The target is a DUF669 domain-containing protein.

Target sequence: MAVDFSAFDKKVDLDALQEEVKNADLSSFEDVPDGTYIVGFDKMEIKPTKAKDKLMFAVQCKIKEGPHKGRLLFFNRVISGNKTSEKWNDGKAIKSVCTWLDKLETETVPEFYNYSDFADCVLDIFQEVQGKVEAEVDWAAKDFNPITINEVFDC

Starting minibinder sequence: SPGGFVTPEEAAAKLRRVKARLREKLDDDIASDAVRRLENIYYKSGVSPNEMDRILDDAEENLLN

Modelled complex:
């Protein structure tokens, strides 16, 4: 079966599409450089990994201003299923998430009693910040903790 | 790797293995972000093979192990 390309040409405003092509900015596919950004919080949750052998704290931030506005920054931390060692374990992972969340200064206090309760706690915190709080963050793509919260603002 | 001198070929091979494991084990959006960050480090940051090996160990420890 041959494709009728002219049918696709008829579906579109070609002058408008040609202008879109000329003005397209592919810089959104480039890496976000390390630095300081103002972000909002698009997603924040506890969820199983695709392999379902671990639980993960997962955050998606969106840059709200500057030349990288609209770009996404991710912070993800395994909180169940870590390999235990002298330096790292599930307890330390959970504490690091609570310490990170505490910088959001929400009415809900980040505390761990069990994973079910903690998942609800994280959702409550997310509901307090989504669309209501922006943060100044340091982004360091190479770091174990790539998002450091410096300051929060009501928006 | 401890005590070793990592060649560029070894770092590249390890990068491929870690990317495959990330895509296999993690949700697509999380895996895509992790892979993109590792690729940008490898191709754009000019890190040595030894430093790349350490970064890949950290990624495995924190996300896969």
């Amino acid at each position: 079966m041959a494709v009728d390309f002219s049918a696709f040409d008829k579906k579109v405003d070609l002058d408008a599409l040609q202008e879109e092509v000329k003005n397209a900015d592919l810089s959104s596919f480039e890496d976000v450089p390390d630095g300081t950004y103002i972000v909002g919080f698009d997603k924040m949750e506890i969820k199983p990994t695709k392999a379902k052998d671990k639980l993960m704290f997962a955050v998606q931030c969106k840059i709200k201003e500057g030349p990288h506005k609209g770009r996404l920054l991710f912070f993800n931390r395994v909180i169940s299923g870590n390999k235990t060692s002298e330096k790292w374990n599930d307890g330390k992972a959970i504490k690091s998430v609570c310490t990170w969340l505490d910088k959001l200064e929400t009415e809900t206090v980040p505390e761990f009693y069990n994973y079910s309760d903690f998942a609800d706690c994280v959702l409550d915190i997310f509901q307090e910040v989504q669309g209501k709080v922006e943060a100044e963050v340091d982004w360091a793509a190479k770091d174990f903790n790539p998002i450091t919260i410096n300051e929060v603002f009501d928006c | 790797s401890p005590g070793g001198f990592v060649t560029p070929e070894e770092a590249a091979a390890k990068l491929r293995r870690v990317k495959a494991r990330l895509r296999e084990k993690l949700d697509d959006d999380i895996a895509s972000d992790a892979v993109r960050r590792l690729e940008n480090i490898y191709y754009k940051s000019g890190v040595s093979p030894n430093e790349m090996d350490r970064i890949l160990d950290d990624a495995e420890e924190n996300l896969l192990n």

All structures and changes in binding described here come from a computational model's assessment of each variant's interface, not from measurement.

The first candidate, L26V/K44P, is a poorer predicted binder than the starting design. Neither sequence is placed on the target with confidence, so there are no contacts to compare. L26V shortens a side chain in a binder loop, and K44P puts proline in helix 2, where it may disturb the backbone. The starting design remains the parent sequence, the best so far and the basis for the next candidate.

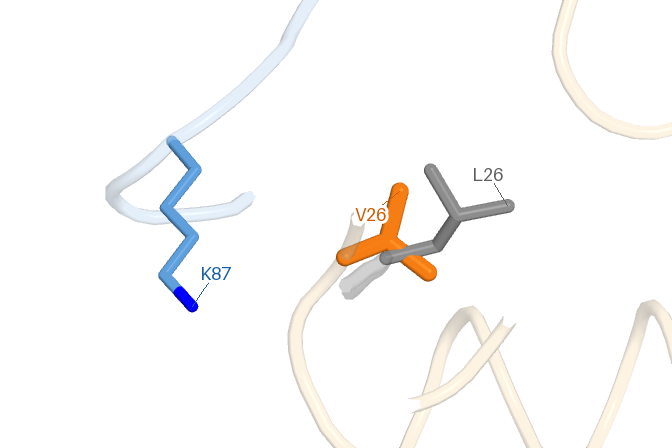
L26V near target K87, with the old binder laid onto the new pose, the old side chain in gray, the new one in orange and target residues in blue. Dashes in these pictures mark polar contacts in a single prediction; the description keeps to bonds found in a majority of the models.

E24G/D33L is predicted to be deleterious. It introduces a flexible glycine into helix 1 and replaces an acid in helix 2 with a hydrophobic residue. The binding mode is still unresolved, so contacts offer no explanation, and both substitutions are dropped.

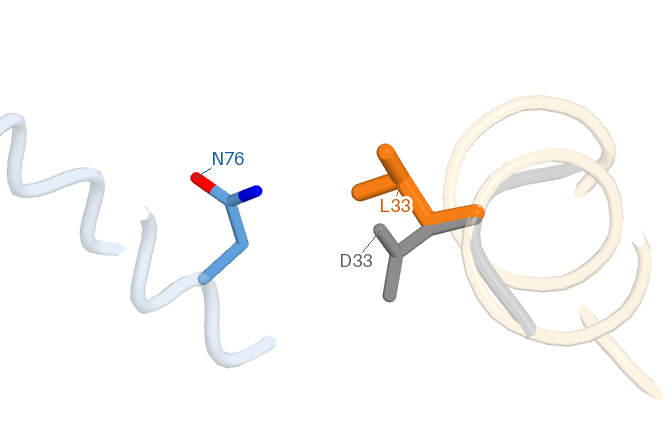
D33L and target N76, with the old binder laid onto the new pose.

With D27P/R37Y, the modelled interaction gets weaker. The pair removes a negative charge from the loop after helix 1 and a positive charge from helix 2. Again no reliable complex emerges, and the parent sequence is unchanged.

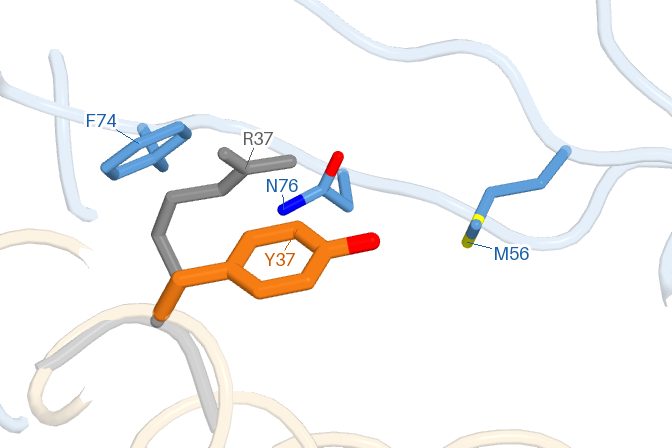
R37Y and target M56, F74 and N76, with the old binder laid onto the new pose.

D33H/N62Y is predicted to be beneficial, and a defined binding mode appears. Binder H33, in helix 2, lies against target F74 and W139. Binder Y62, in helix 3, packs against target R77, W88 and F144 and forms a backbone-to-backbone hydrogen bond with V78. Tyrosine offers those aromatic rings and the flat end of the arginine much more surface than asparagine could, which plausibly helps anchor the helix. The contributions of the two substitutions cannot be separated here, and both enter the parent sequence.

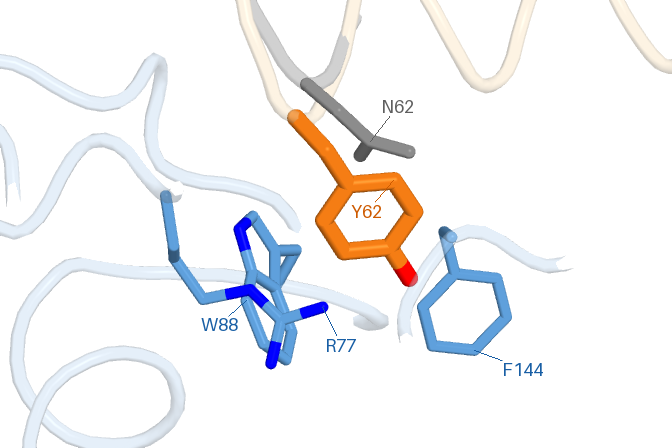
N62Y with target R77, W88 and F144.

H33Y/L64A is a much poorer predicted binder. In the parent sequence, H33 contacts target F74 and W139, while L64 in helix 3 only grazes target K54. The candidate has no dependable placement. The larger ring at position 33 may fit badly, or the loss of leucine may unsettle the end of helix 3. Neither substitution is kept.

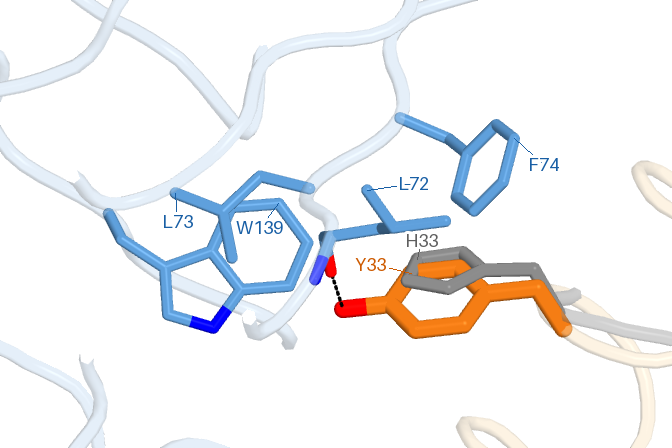
H33Y with target L72, L73, F74 and W139.

The modelled interaction becomes far weaker with R37M/N65L. Binder R37 packs against target W139, A141 and P146 and hydrogen-bonds to the backbone of A141 and D143, and the binder's terminal N65 rests on target K83. The defined binding mode is lost on substitution. Methionine retains a long, flexible chain but cannot donate arginine's hydrogen bonds, a plausible cause, although N65L may also contribute. The parent sequence stands.

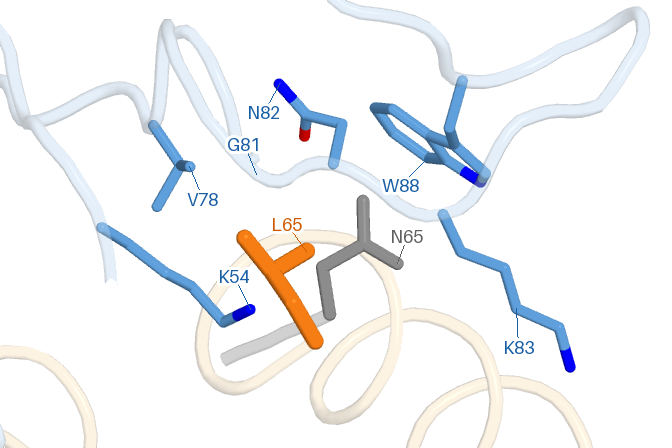
N65L with target K54, V78, G81, N82, K83 and W88.

R37N/L63F is predicted to be strongly deleterious and is discarded. The complex again becomes uncertain. Asparagine can donate hydrogen bonds, but is probably too short to reach the target backbone as R37 does. Binder L63, in helix 3, packs on target N76 in the parent sequence, and a bulkier phenylalanine may not fit there.

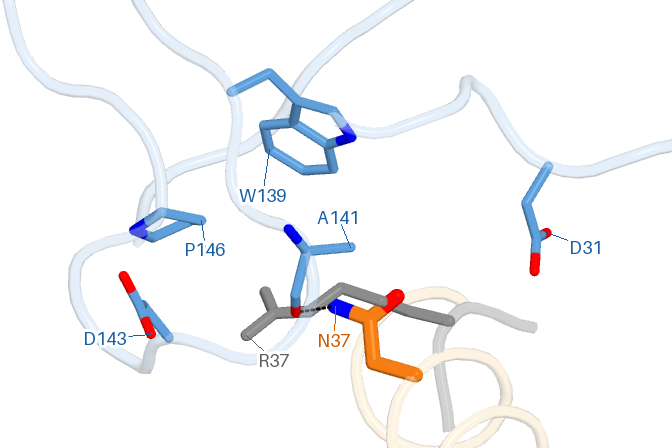
R37N with target D31, W139, A141, D143 and P146.

R37I/I41E also makes a far poorer predicted binder, with no trustworthy position on the target. Isoleucine at 37 has neither the reach nor the polar tip of arginine. One helical turn away, binder I41 lies against target K142. A glutamate could in principle pair with that lysine, but no such benefit is evident in this combination, which is not retained.

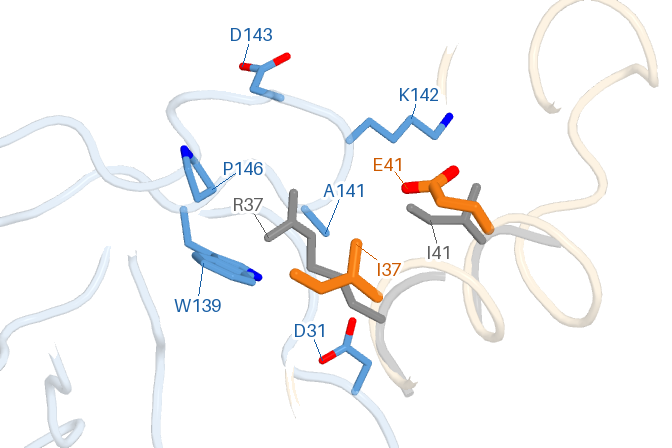
R37I/I41E with target D31, W139, A141, K142, D143 and P146, the variant laid onto the earlier design's pose.

For D27E/L64Q, the modelled interaction weakens sharply and the binding mode is no longer resolved. Binder D27 forms a salt bridge with target K47 in the parent sequence. Glutamate preserves the charge while adding length, so the geometry of that bridge may matter. However, the accompanying change from leucine to a polar residue at 64 could equally be responsible. Both are set aside.

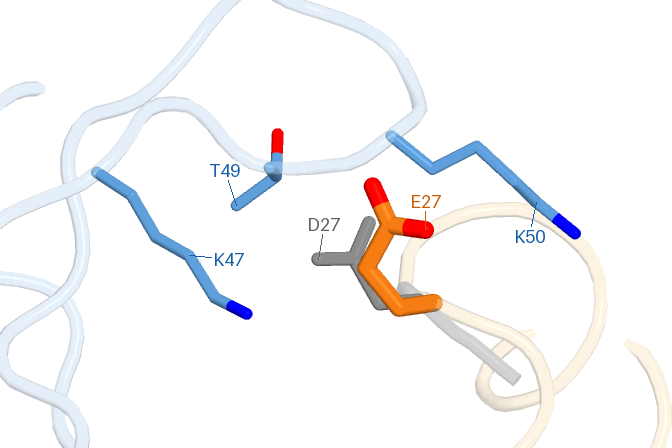
D27E with target K47, T49 and K50, the variant laid onto the earlier design's pose.

R36Y/R37S is predicted to be highly deleterious, and the model cannot place it reliably. In the parent sequence, R36 makes only marginal contact with target S28, whereas serine at 37 is too small to reproduce the packing and hydrogen bonds of R37. Every replacement of R37 in this parent sequence has erased the binding mode. That points to a need for arginine, though each came with a second substitution. Both arginines stay.

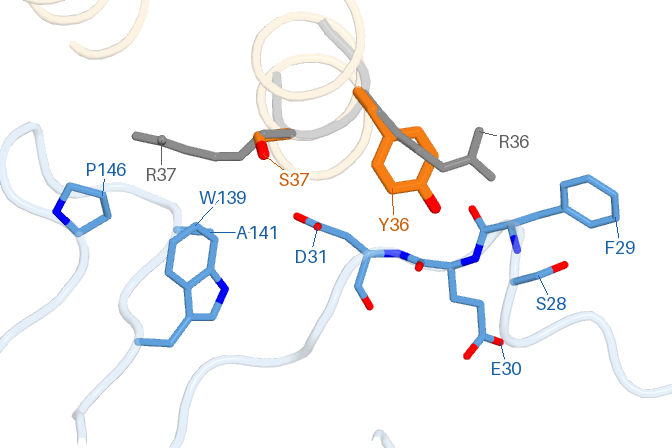
R36Y/R37S with target S28, F29, E30, D31, W139, A141 and P146, the variant laid onto the earlier design's pose.

The single substitution L64Y gives a poorer predicted binder and is rejected. The faint contact between L64 and target K54 does not explain why the placement becomes uncertain. Leucine may instead support the binder's own fold near its C terminus. This sensitivity also cautions against blaming the earlier losses with L64A and L64Q entirely on their partner substitutions.

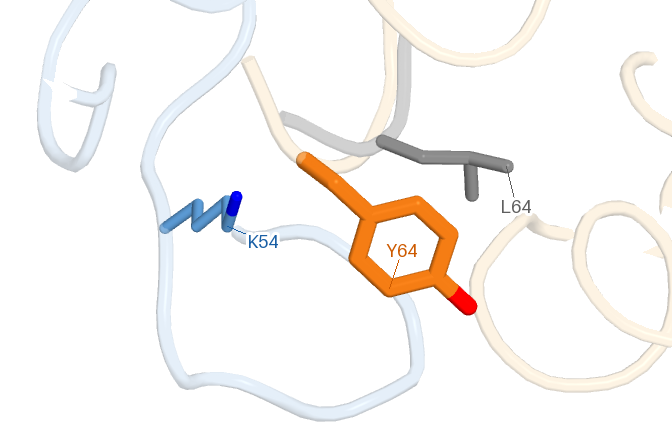
L64Y with target K54.

D27Y/E51D makes the modelled interaction much weaker. Both original residues form salt bridges, binder D27 with target K47 and binder E51, in helix 3, with target K142. Tyrosine removes the first charge, and aspartate holds the second on a shorter side chain. Either change could account for the loss of a defined complex, and the parent sequence keeps both original acids.

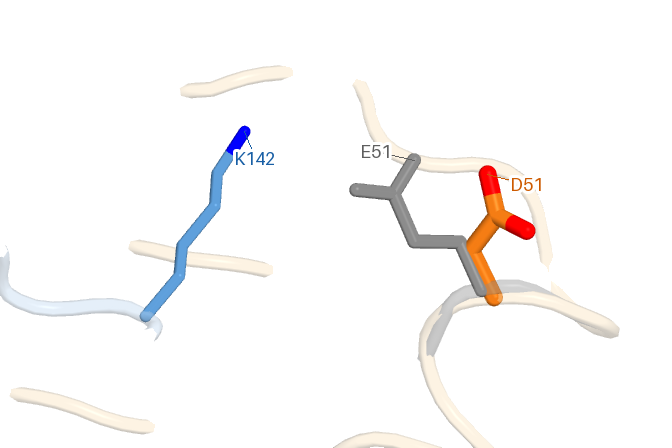
E51D with target K142, the variant laid onto the earlier design's pose.

D53E is predicted to be neutral. Neither aspartate nor glutamate at this helix 3 position makes a persistent contact with the target, consistent with a conservative change away from the interface. The substitution is not carried forward.

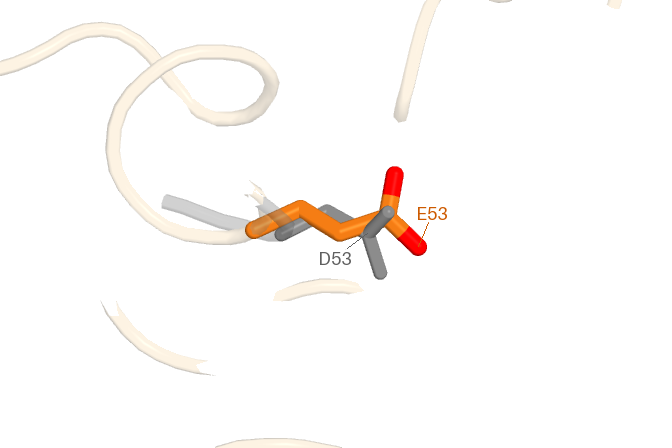
D53E, with no target residue close enough to be drawn.

K25Q/N65A is a better predicted binder. At the end of helix 1, Q25 keeps the hydrogen bonds that K25 made with target K50 and A51, which join backbone to backbone and need no particular side chain. Removing a positive charge near target K50 may reduce repulsion. At the C terminus, N65 packed on target K83, whereas A65 packs on N82 and forms a backbone hydrogen bond with K83.

Elsewhere, the backbone of binder L26 gains a hydrogen bond to target K50, and binder A59 and L63 come into contact with target F144. This suggests a closer fit at both ends of the interface, without showing which substitution produces it. The pair joins the parent sequence.

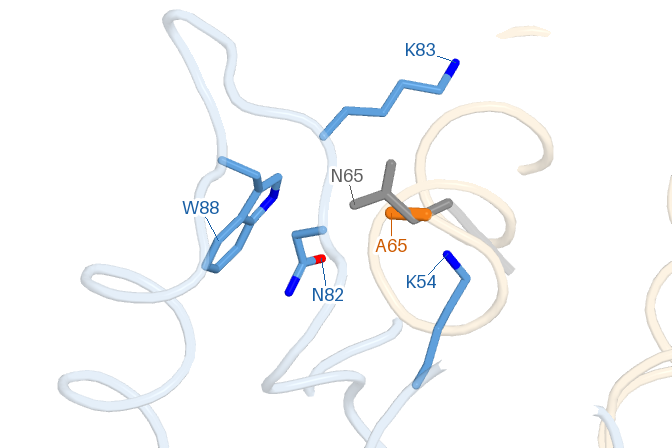
N65A with target K54, N82, K83 and W88.

E61A is predicted to be deleterious. Binder E61, in helix 3, packs against target W88, while alanine only brushes W88 and N82. Binder A59 also loses target F144, Y62 loses target R77, and Q25 loses its backbone hydrogen bond with target A51. In this background the shorter side chain appears to let the binder sit less snugly, and E61 is retained.

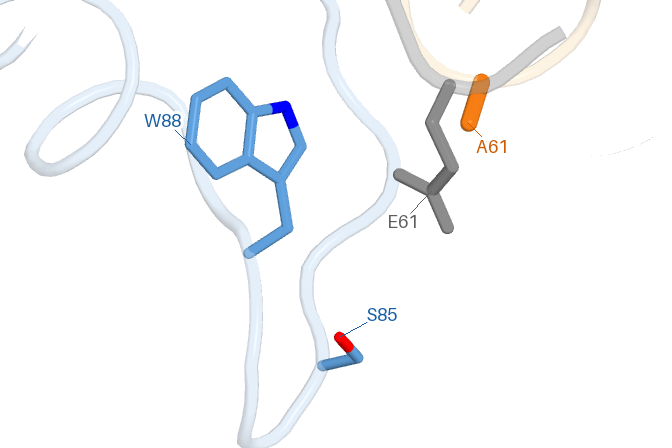
E61A with target S85 and W88.

With H33D/S45G, the modelled interaction gets much stronger. Position 33 returns to its original aspartate, which keeps contact with target F74 but gives up the histidine's contact with W139. In the loop after helix 2, S45 only skims target K142, and G45 has no lasting target contact. Binder Q25 now packs on target A51, and binder D29 on target F74.

These modest changes do not fully explain so large a gain. A smaller residue at 33 may let helix 2 settle, or glycine may ease the turn into helix 3. The binding mode evidently does not require H33, which suggests that Y62 was the more important part of D33H/N62Y. This candidate becomes the parent sequence.

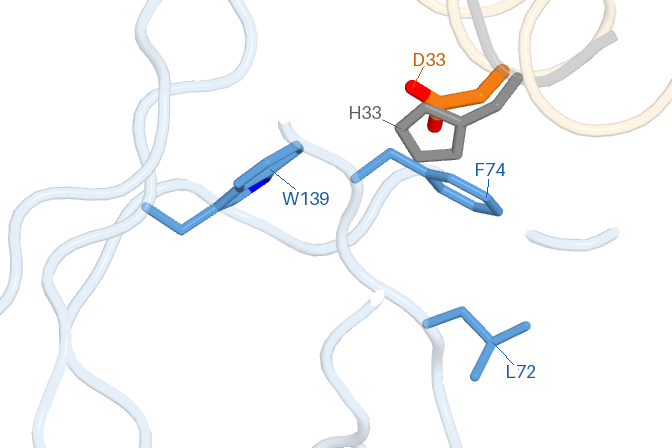
H33D with target L72, F74 and W139.

E61A, applied to this parent sequence, is predicted to be beneficial. Here E61 forms a salt bridge with target K83 as well as packing on W88. Alanine gives up the bridge but maintains the packing, and the losses seen elsewhere in its earlier test do not recur. Contacts alone do not account for the gain. Alanine's preference for helices may pay off once the surrounding fit can hold it against W88. The same substitution thus has opposite effects in backgrounds that differ only at positions 33 and 45, and this time it is adopted.

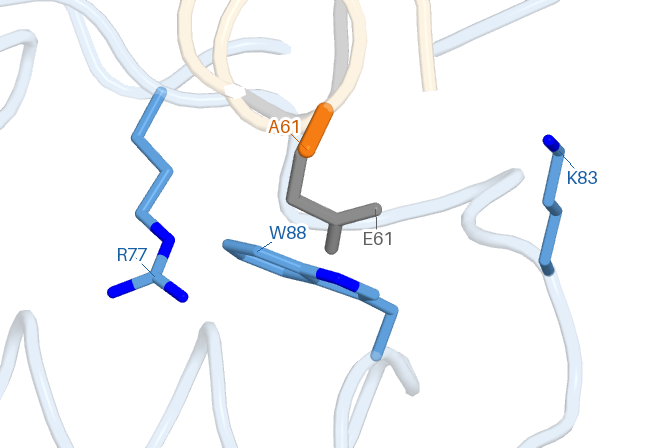
E61A with target R77, K83 and W88.

I30E yields a poorer predicted binder. Binder I30, in helix 2, packs on target M56 and N76. Glutamate keeps the N76 contact and gains a salt bridge with target K47, but loses M56, and the neighbouring bridge between binder D29 and target K43 disappears. The new charge pair apparently does not compensate for the lost hydrophobic packing and the displaced bridge. I30 is kept.

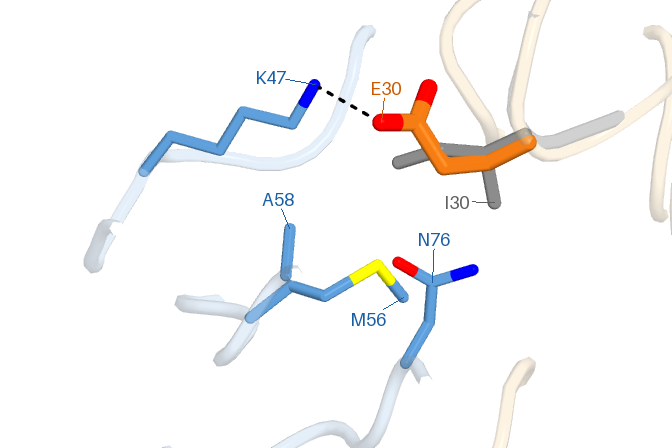
I30E with target K47, M56, A58 and N76.

The best design overall carries K25Q/S45G/E61A/N62Y/A65 in place of N65, with position 33 back at its starting aspartate. It is a far better predicted binder than the starting design, and its interface is modelled with confidence.

Final sequence: SPGGFVTPEEAAAKLRRVKARLREQLDDDIASDAVRRLENIYYKGGVSPNEMDRILDDAEAYLLA

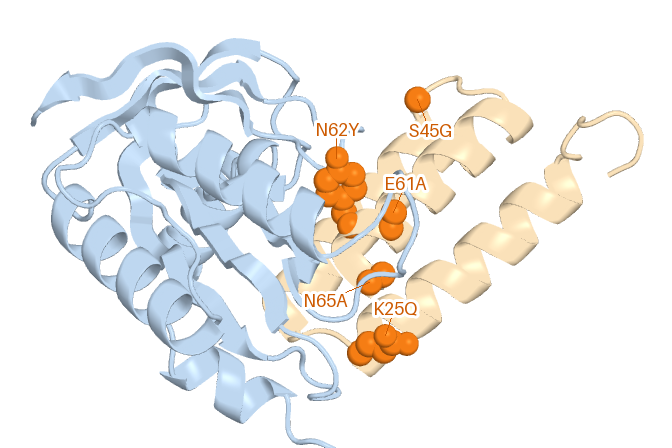
The final complex, with the target in pale blue, the binder in pale orange and the side chains that differ from the start as orange spheres.

For this target, the predictions favor an aromatic residue at binder position 62, where tyrosine contacts target R77, W88, F144 and N145 and bonds through its backbone to V78. Nonpolar residues surround it, with binder L38, A59 and L63 on target F144, and a small A65 against target K54, V78 and N82. Alanine at 61 is favored beside target W88 only in the background containing D33 and G45. Arginine appears to be needed at 37, to pack on target W139 and P146 while hydrogen-bonding to the backbone of A141 and D143. Hydrophobic residues at 26 and 30 cover target M56.

The modelled interface also pairs binder acids with target lysines: D27 with K47, D28 with K50, D29 with K43 and E51 with K142. Binder R36 and N40 engage target D31, although R36 also lies near the like-charged target R71. Binder positions 23, 25 and 26 hold target K50 through their backbones, with position 25 also bonding to A51.

The predictions argue against a charge at 30 and tyrosine in place of L64, each tested alone. On the less direct evidence of paired substitutions, they also disfavor other replacements of L64, replacing R37, altering D27 or E51, and placing a bulky ring at 33 or 63.